Side-chain substitutions in a minibinder against an Amycolatopsis alpha/beta hydrolase

The target was an alpha/beta hydrolase from Amycolatopsis, possibly a single domain of it: MHLTALGHSYGSLTTGIALQQSTPVHDAVVFGSPGLGMQSPSDLKVPQGHVFSEWSDQDPVPRLDIAHNFGTSPYQGISGGSVAGIEQLSTGDKTGADGQPLHATHQHGQYLDNNSTSQYNMASVVAGQPHLTIRHVQPWEVPSPPPTPGQPIPAPPGREPQPPPHR

The starting design was this minibinder: DEEEETEQEPEVDVNKDKLDVDVPEEFKEDYEKMFQLMKMILRVLGLKSDRVRVFSIKKGNLHTFFLRFKGLRIRVLVNLGTF

In silico complex, binder last:
């Protein structure tokens, strides 16, 4: 049994500031976060590997981080991504460990929508089952499937198109 | 050790589509979101239960939810800045 903190939007900033003090919190999930008010993820007094983030692809609030108004960014860049100490979880269309389909979320208010990947990931962390979470994967980390002969290549999905860090 | 914080201990039927307990109107949406999250938690754990005891303590924007269910105890701190 463990204590999980869930922080949404500007509530995640309040959560991040509180986690920099001694705390019984074992896991934290921050979602739609503009920042955590920290200088480094190591400032968070949560065990290593137990801080997670979620960012739906059309949520504009995490982009407020670009001016560093809310401390050091919890994201790799403007299109999201994990950093050391904070693992980003998927908000895209996925399948859960029970074979249940999970739908994507796109907007700032949708993270707890029923049967969403976002909700499933939070539930998995809260339940003490972090191995069931579905991690965010940058577009350059996904192997390209072979193209279907005779079909046009679809436009990239709207969830997290990001150029590779190296060609 | 409860102090000056409001504590609510409703027993909740998790098989309903919506929260079926009386909560203050200003918190109803947040309690509904937590109810739905609780149903997903039970689903993730593969548990088939129809009743869960929910404890909540609110201090400012911070809700603490305790989920108690026959030997299972889960604690969630939720900061309600904006959903």
């Amino acid at each position: 049994m463990h204590l999980t903190a869930l922080g949404h939007s500007y509530g995640s900033l309040t959560t991040g500031i509180a986690l920099q003090q001694s705390t019984p919190v074992h896991d934290a999930v921050v979602f739609g976060s503009p920042g955590l008010g920290m200088q480094s993820p190591s400032d968070l007094k949560v065990p290593q590997g137990h801080v997670f983030s979620e960012w739906s692809d059309q949520d504009p609030v995490p982009r407020l981080d670009i001016a560093h108004n809310f401390g050091t960014s919890p994201y790799q860049g403007i299109s999201g991504g994990s950093v050391a100490g904070i693992e980003q979880l998927s908000t895209g269309d996925k399948t859960g460990a029970d074979g249940q389909p999970l739908h994507a979320t796109h907007q700032h208010g949708q993270y707890l929508d029923n049967n969403s990947t976002s909700q499933y990931n939070m539930a998995s962390v809260v339940a003490g089952q972090p191995h069931l979470t579905i991690r965010h994967v940058q577009p350059w980390e996904v192997p390209s499937p072979p193209p279907t002969p005779g079909q046009p290549i679809p436009a990239p999905p709207g969830r997290e198109p990001q150029p590779p860090p190296h060609r | 050790d409860e102090e000056e914080e409001t504590e609510q201990e409703p027993e909740v039927d998790v098989n309903k589509d919506k929260l079926d307990v009386d909560v203050p109107e200003e918190f109803k949406e947040d309690y509904e979101k937590m109810f739905q999250l609780m149903k997903m938690i039970l689903r993730v754990l593969g548990l088939k239960s129809d009743r869960v005891r929910v404890f909540s303590i609110k201090k400012g924007n911070l809700h603490t939810f305790f989920l108690r269910f026959k030997g299972l105890r889960i604690r969630v701190l939720v900061n309600l800045g904006t959903f």

All structures and changes in binding described here came from computation, not experiment.

The first trial was R43->E, on the binder's first helix, where the arginine formed a hydrogen bond with target N115. Predicted affinity held steady. The glutamate only grazed target Q100, so the lost bond apparently contributed little.

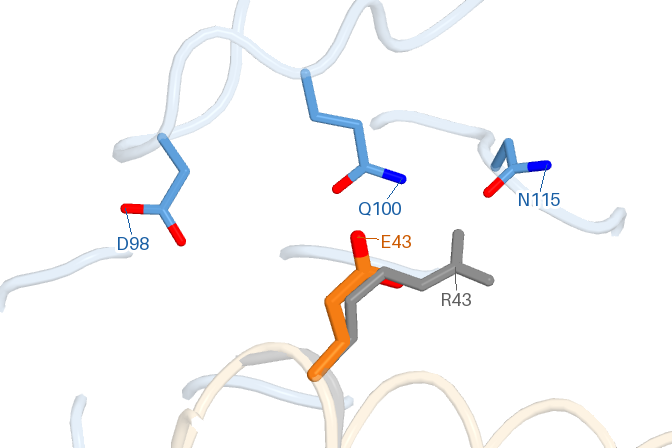
R43->E near target D98, Q100 and N115, with the old side chain in gray, the new one in orange and target residues in blue. Each close-up shows one of several predicted models, with close polar atoms joined by dashes; the text goes by what most predictions agree on, which may be fewer bonds.

The second trial, R43->K, replaced the same arginine while keeping its charge. Again, predicted affinity scarcely moved. The lysine lay loosely by target D98, Q100 and N115. With either charge tolerated, this position seemed unimportant in the starting design.

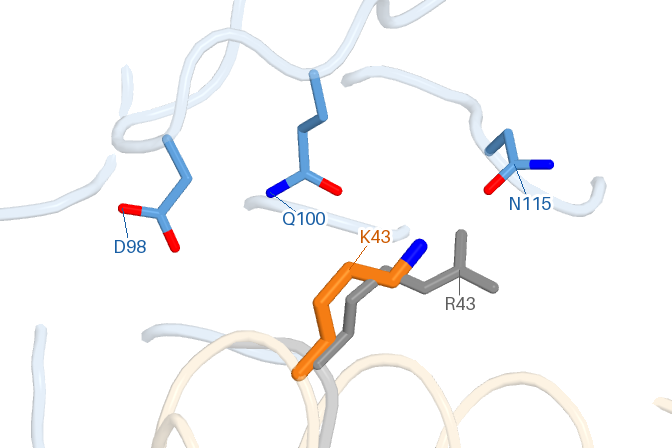
R43->K beside target D98, Q100 and N115.

The third trial made M40->Q in the same helix, where methionine rested against target Q119, Y120 and A123. There was no clear change in predicted affinity. Glutamine hydrogen-bonded to target Q100 and Q119 but gave up Y120, while binder R43 lost its bond to N115. The gains and losses may have cancelled.

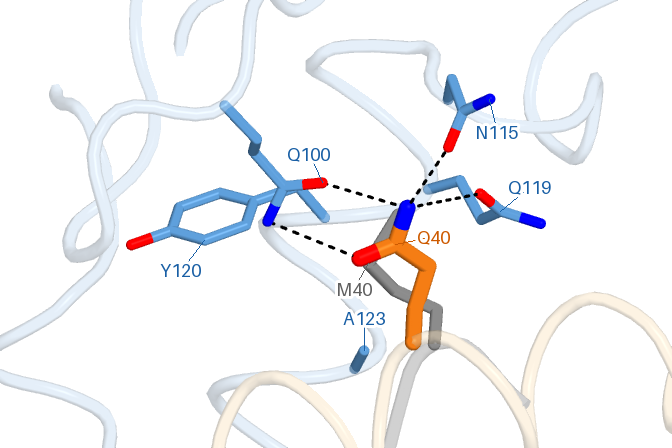
M40->Q among target Q100, N115, Q119, Y120 and A123.

In the fourth trial, Q36->F replaced a helix glutamine that lay against target N114 and hydrogen-bonded to it. Predicted affinity rose, and this design became the running best. Phenylalanine stayed against N114, and its backbone formed a hydrogen bond with target Q119. A broad, flat ring may have covered this surface well enough to outweigh the lost polar bond.

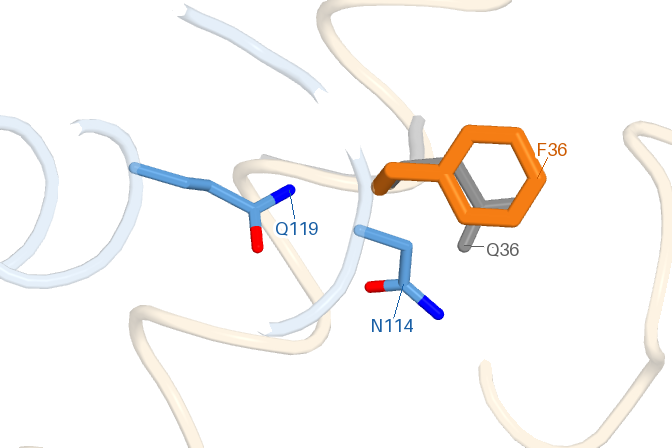
Q36->F with target N114 and Q119.

The fifth trial, V76->I, enlarged a valine in the binder's fourth strand that touched target L6 and V126. Predicted affinity stayed level. Isoleucine met the same partners, suggesting that its extra carbon fitted but added little.

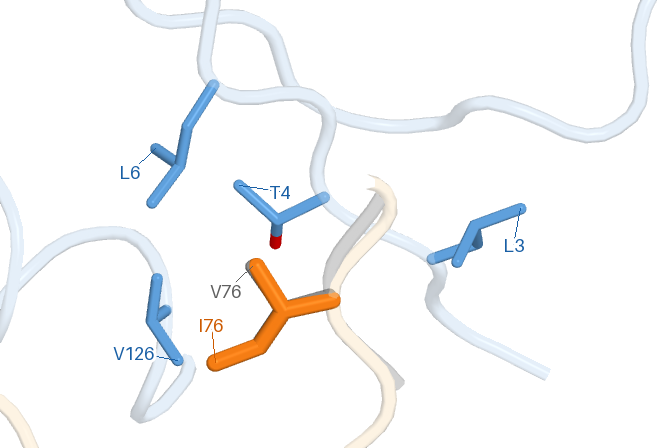
V76->I near target L3, T4, L6 and V126.

The sixth trial introduced L37->Y at a helix leucine nestled against target M122 and A123. Predicted affinity fell sharply. Tyrosine reached additional target residues, L6, Q119 and V126, and hydrogen-bonded to the backbone of M122, while binder L80 lost touch with target F31. More contacts did not mean a better fit: the bulky ring probably crowded the space and put a hydroxyl in largely nonpolar surroundings.

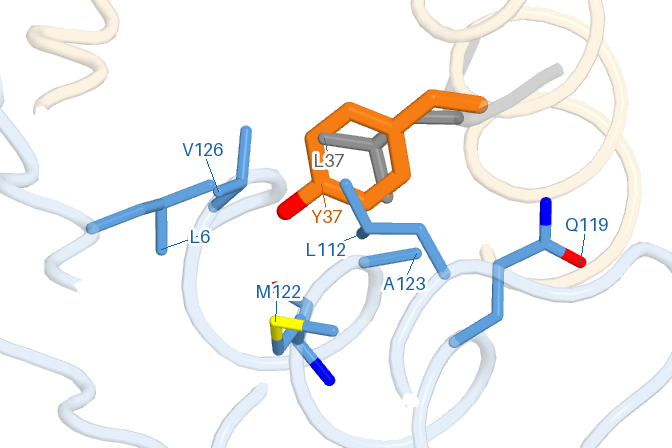
L37->Y among target L6, L112, Q119, M122, A123 and V126.

For the seventh trial, the substitution was L45->Q, at a helix leucine that leaned on target A127 and Q129. The result was a fall in predicted affinity. Glutamine hydrogen-bonded to Q129 and the backbone of A127, while binder V44 lost contact with Q129. Such bonds compete with water, and they may not have repaid the loss of leucine's hydrophobic surface.

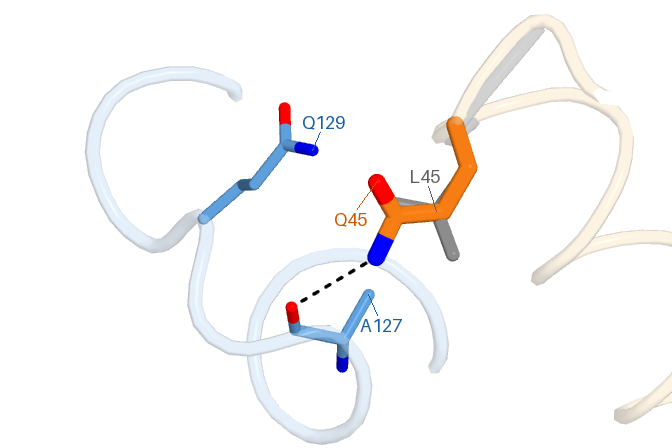
L45->Q next to target A127 and Q129.

The eighth trial, F36->M, exchanged the ring lying against target N114 for a flexible chain. Predicted affinity fell. Methionine kept both the N114 contact and the backbone bond to target Q119, so the contacts alone did not explain the drop. Since glutamine had also done less well here, the ring's shape or rigidity was the likely advantage.

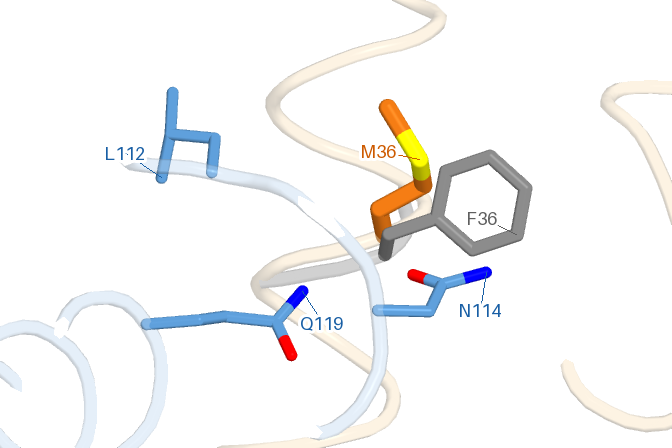
F36->M near target L112, N114 and Q119.

The ninth trial placed L77->P in the fourth strand, where leucine touched target A5 and made backbone hydrogen bonds with target T4 and L6. This lowered predicted affinity. Proline lay against target L3, T4 and A5 and kept the bond to L6, but the bond to T4 disappeared, as did the contact between binder V76 and target V126. Proline has no backbone NH to donate, which probably weakened the pairing between the binder's and target's strands.

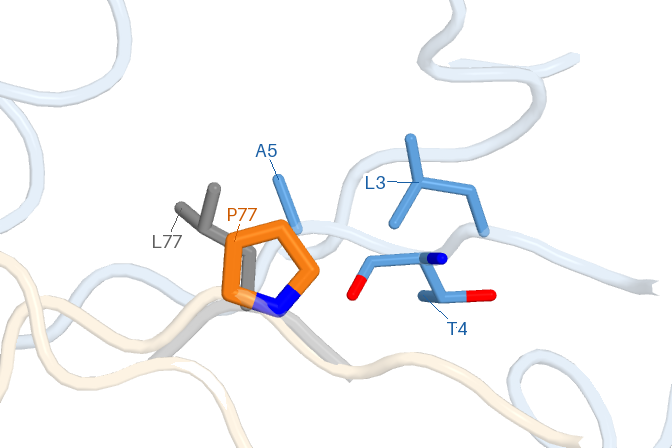
L77->P alongside target L3, T4 and A5.

The tenth trial was R43->S. In the running best, which carried F36, this arginine formed a salt bridge with target D98 and a hydrogen bond to the backbone of target Q100. Predicted affinity went down. Serine hardly reached D98, and the binder's L37, M40 and L80 each lost a contact. The earlier tolerance of glutamate and lysine came before F36, so either the arginine had since become more useful or this position needed a longer side chain.

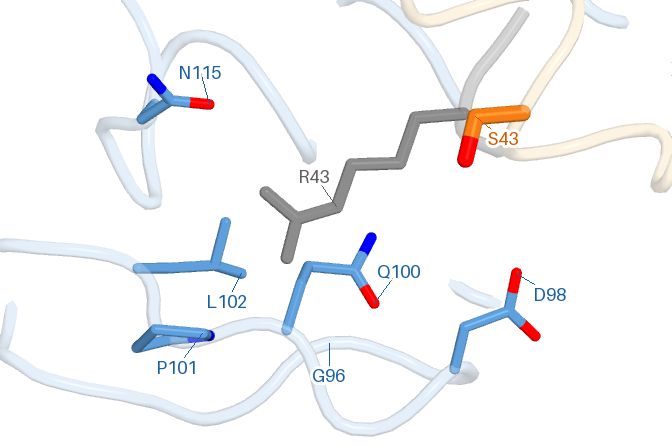
R43->S near target G96, D98, Q100, P101, L102 and N115.

The eleventh trial, F83->M, changed the binder's terminal residue, which touched target Y10, P34 and V61 and bonded through its backbone to target S9. Predicted affinity was essentially unchanged. Methionine made no lasting contact with the target, suggesting that this chain end was mobile and contributed little.

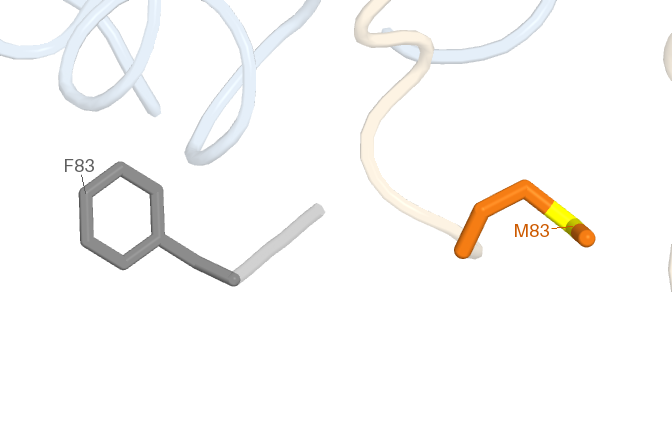
F83->M with the old binder laid onto the new pose and no target residue near enough to be drawn.

In the twelfth trial, L80->M altered a fourth-strand leucine resting on target F31. The substitution made no real difference to predicted affinity. Methionine retained F31 and also reached target H8, apparently serving as an equivalent hydrophobic side chain.

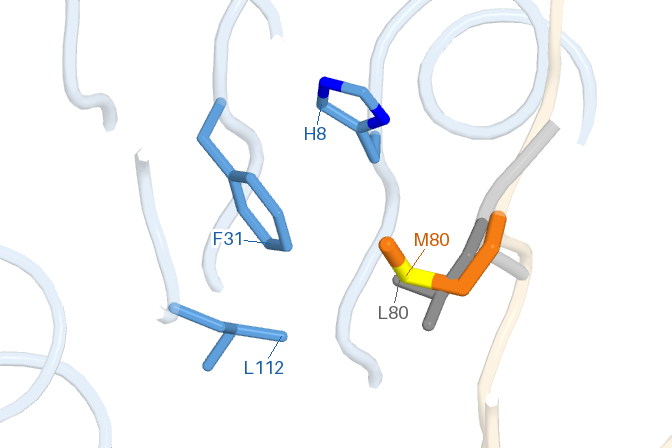
L80->M with target H8, F31 and L112.

The thirteenth trial made M40->R, where methionine now lay against target N115, Q119, Y120 and A123. Predicted affinity rose steeply, making this the new running best. Arginine hydrogen-bonded to target Q100, N115 and Q119 while staying against Y120 and A123. Elsewhere, binder R73 gained a backbone bond with target H2, and binder V44 and V78 met target A127 and L6, respectively. Arginine's long stem probably preserved methionine's packing while its tip bonded to the surrounding amides. The shorter glutamine had offered only part of that combination.

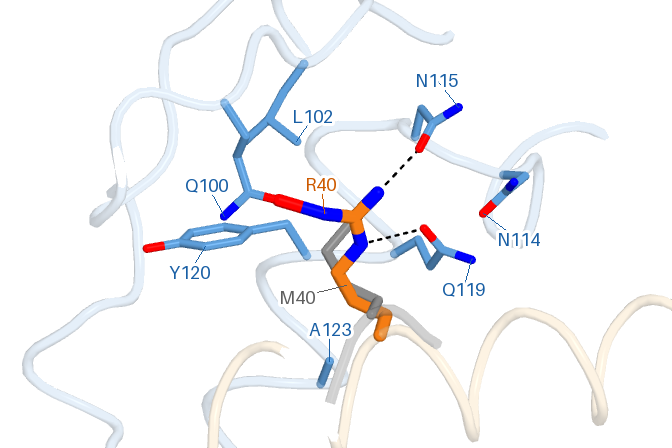
M40->R among target Q100, L102, N114, N115, Q119, Y120 and A123.

The fourteenth trial, I41->F, replaced a helix isoleucine seated against target A123 and V126. A large fall in predicted affinity followed. Phenylalanine touched the same residues, but binder G81 lost its backbone bond with target H8. The ring may have been too large for the site, disturbing the strand pairing some distance away.

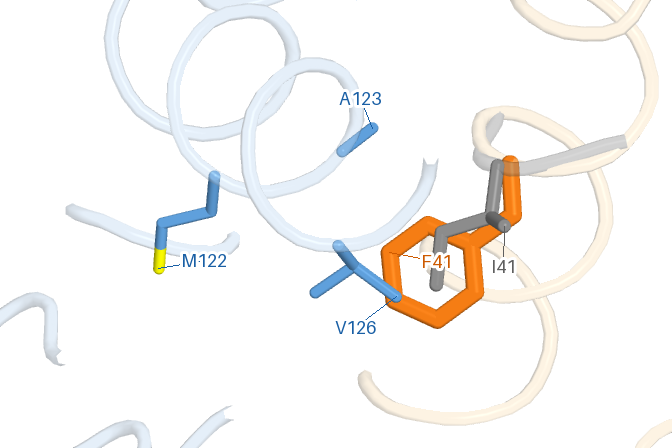
I41->F beside target M122, A123 and V126.

The fifteenth trial, V78->A, shortened a fourth-strand valine in contact with target L6. Predicted affinity fell substantially. Alanine made only glancing contact with L6, and the backbone bond between binder G81 and target H8 was among the losses elsewhere. Valine probably both filled a hydrophobic space and steadied the strand, since it favors that conformation more than alanine does.

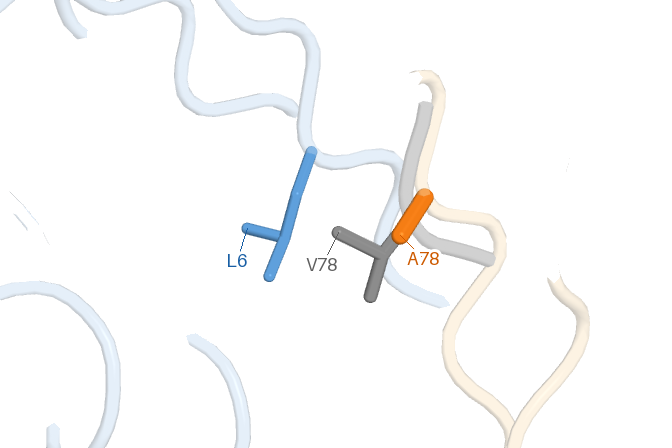
V78->A opposite target L6.

The sixteenth trial applied R40->L to the arginine that hydrogen-bonded to target Q100, N115 and Q119. Predicted affinity dropped steeply. Leucine touched target Q119 and A123 but lost Y120 and all of arginine's hydrogen bonds. A new salt bridge between binder K33 and target D113 did not compensate. This supported the inference that the site rewarded reach and a polar tip as well as nonpolar packing.

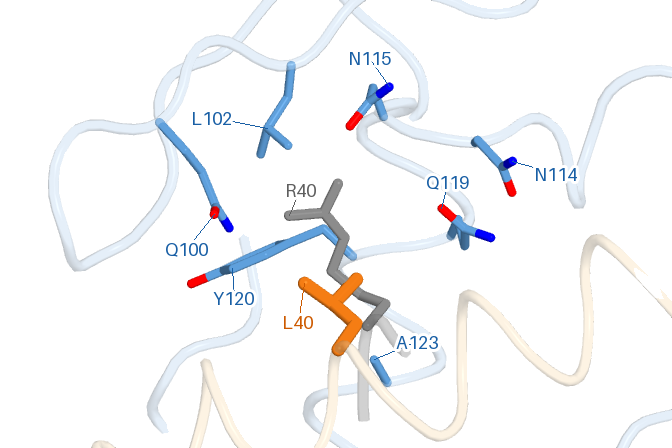
R40->L among target Q100, L102, N114, N115, Q119, Y120 and A123.

The seventeenth trial was L37->M, at a leucine that now touched target L112 and A123. Predicted affinity remained about where it was. Methionine only brushed target L112, Q119 and A123. Its flexible chain was presumably easier to accommodate than tyrosine's ring had been.

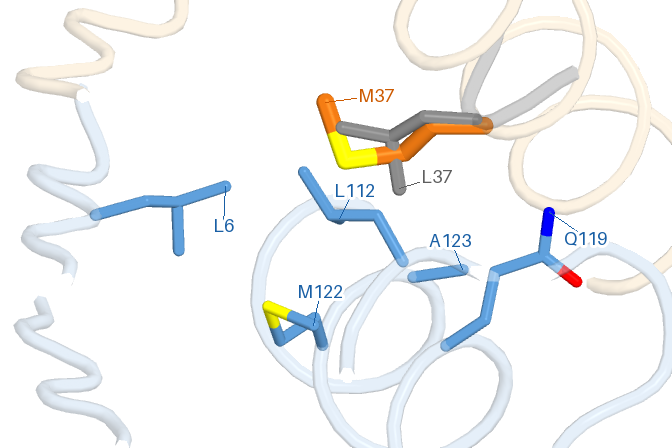
L37->M near target L6, L112, Q119, M122 and A123.

The best design overall came from the thirteenth trial and carried Q36->F/M40->R. Its predicted affinity was far above that of the start, and its interface was modelled with confidence.

Its sequence was: DEEEETEQEPEVDVNKDKLDVDVPEEFKEDYEKMFFLMKRILRVLGLKSDRVRVFSIKKGNLHTFFLRFKGLRIRVLVNLGTF

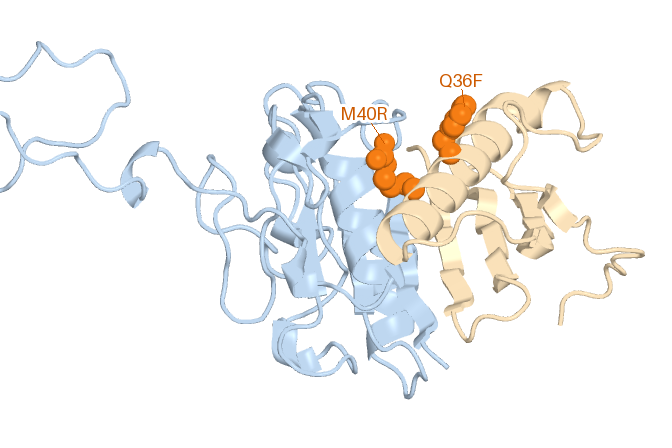
The final complex, with the target in pale blue, the binder in pale orange and the side chains that differ from the start as orange spheres.

The predictions favored a binder that laid a helix against the target surface from L112 to A127 and paired a strand with the target's H2 to H8. On the binder's helix, they favored an aromatic ring at position 36, against target N114, and arginine at 40, long enough to lie along target Y120 and A123 while bonding to Q100, N115 and Q119. Arginine at 43, near target D98, was worth keeping over serine. Binder positions 37, 41 and 45, facing target A123, V126 and A127, did best with medium-sized aliphatic side chains.

On the binder's strand, the predictions favored valine at 78 against target L6 and a backbone at 77 able to bond with target T4 and L6. Positions 76 and 80 accepted similar hydrophobic replacements, and the terminal ring at 83 appeared dispensable. The changes to avoid were bulky rings at 37 or 41, leucine in place of arginine at 40, a polar amide at 45, proline at 77 and a smaller side chain at 78.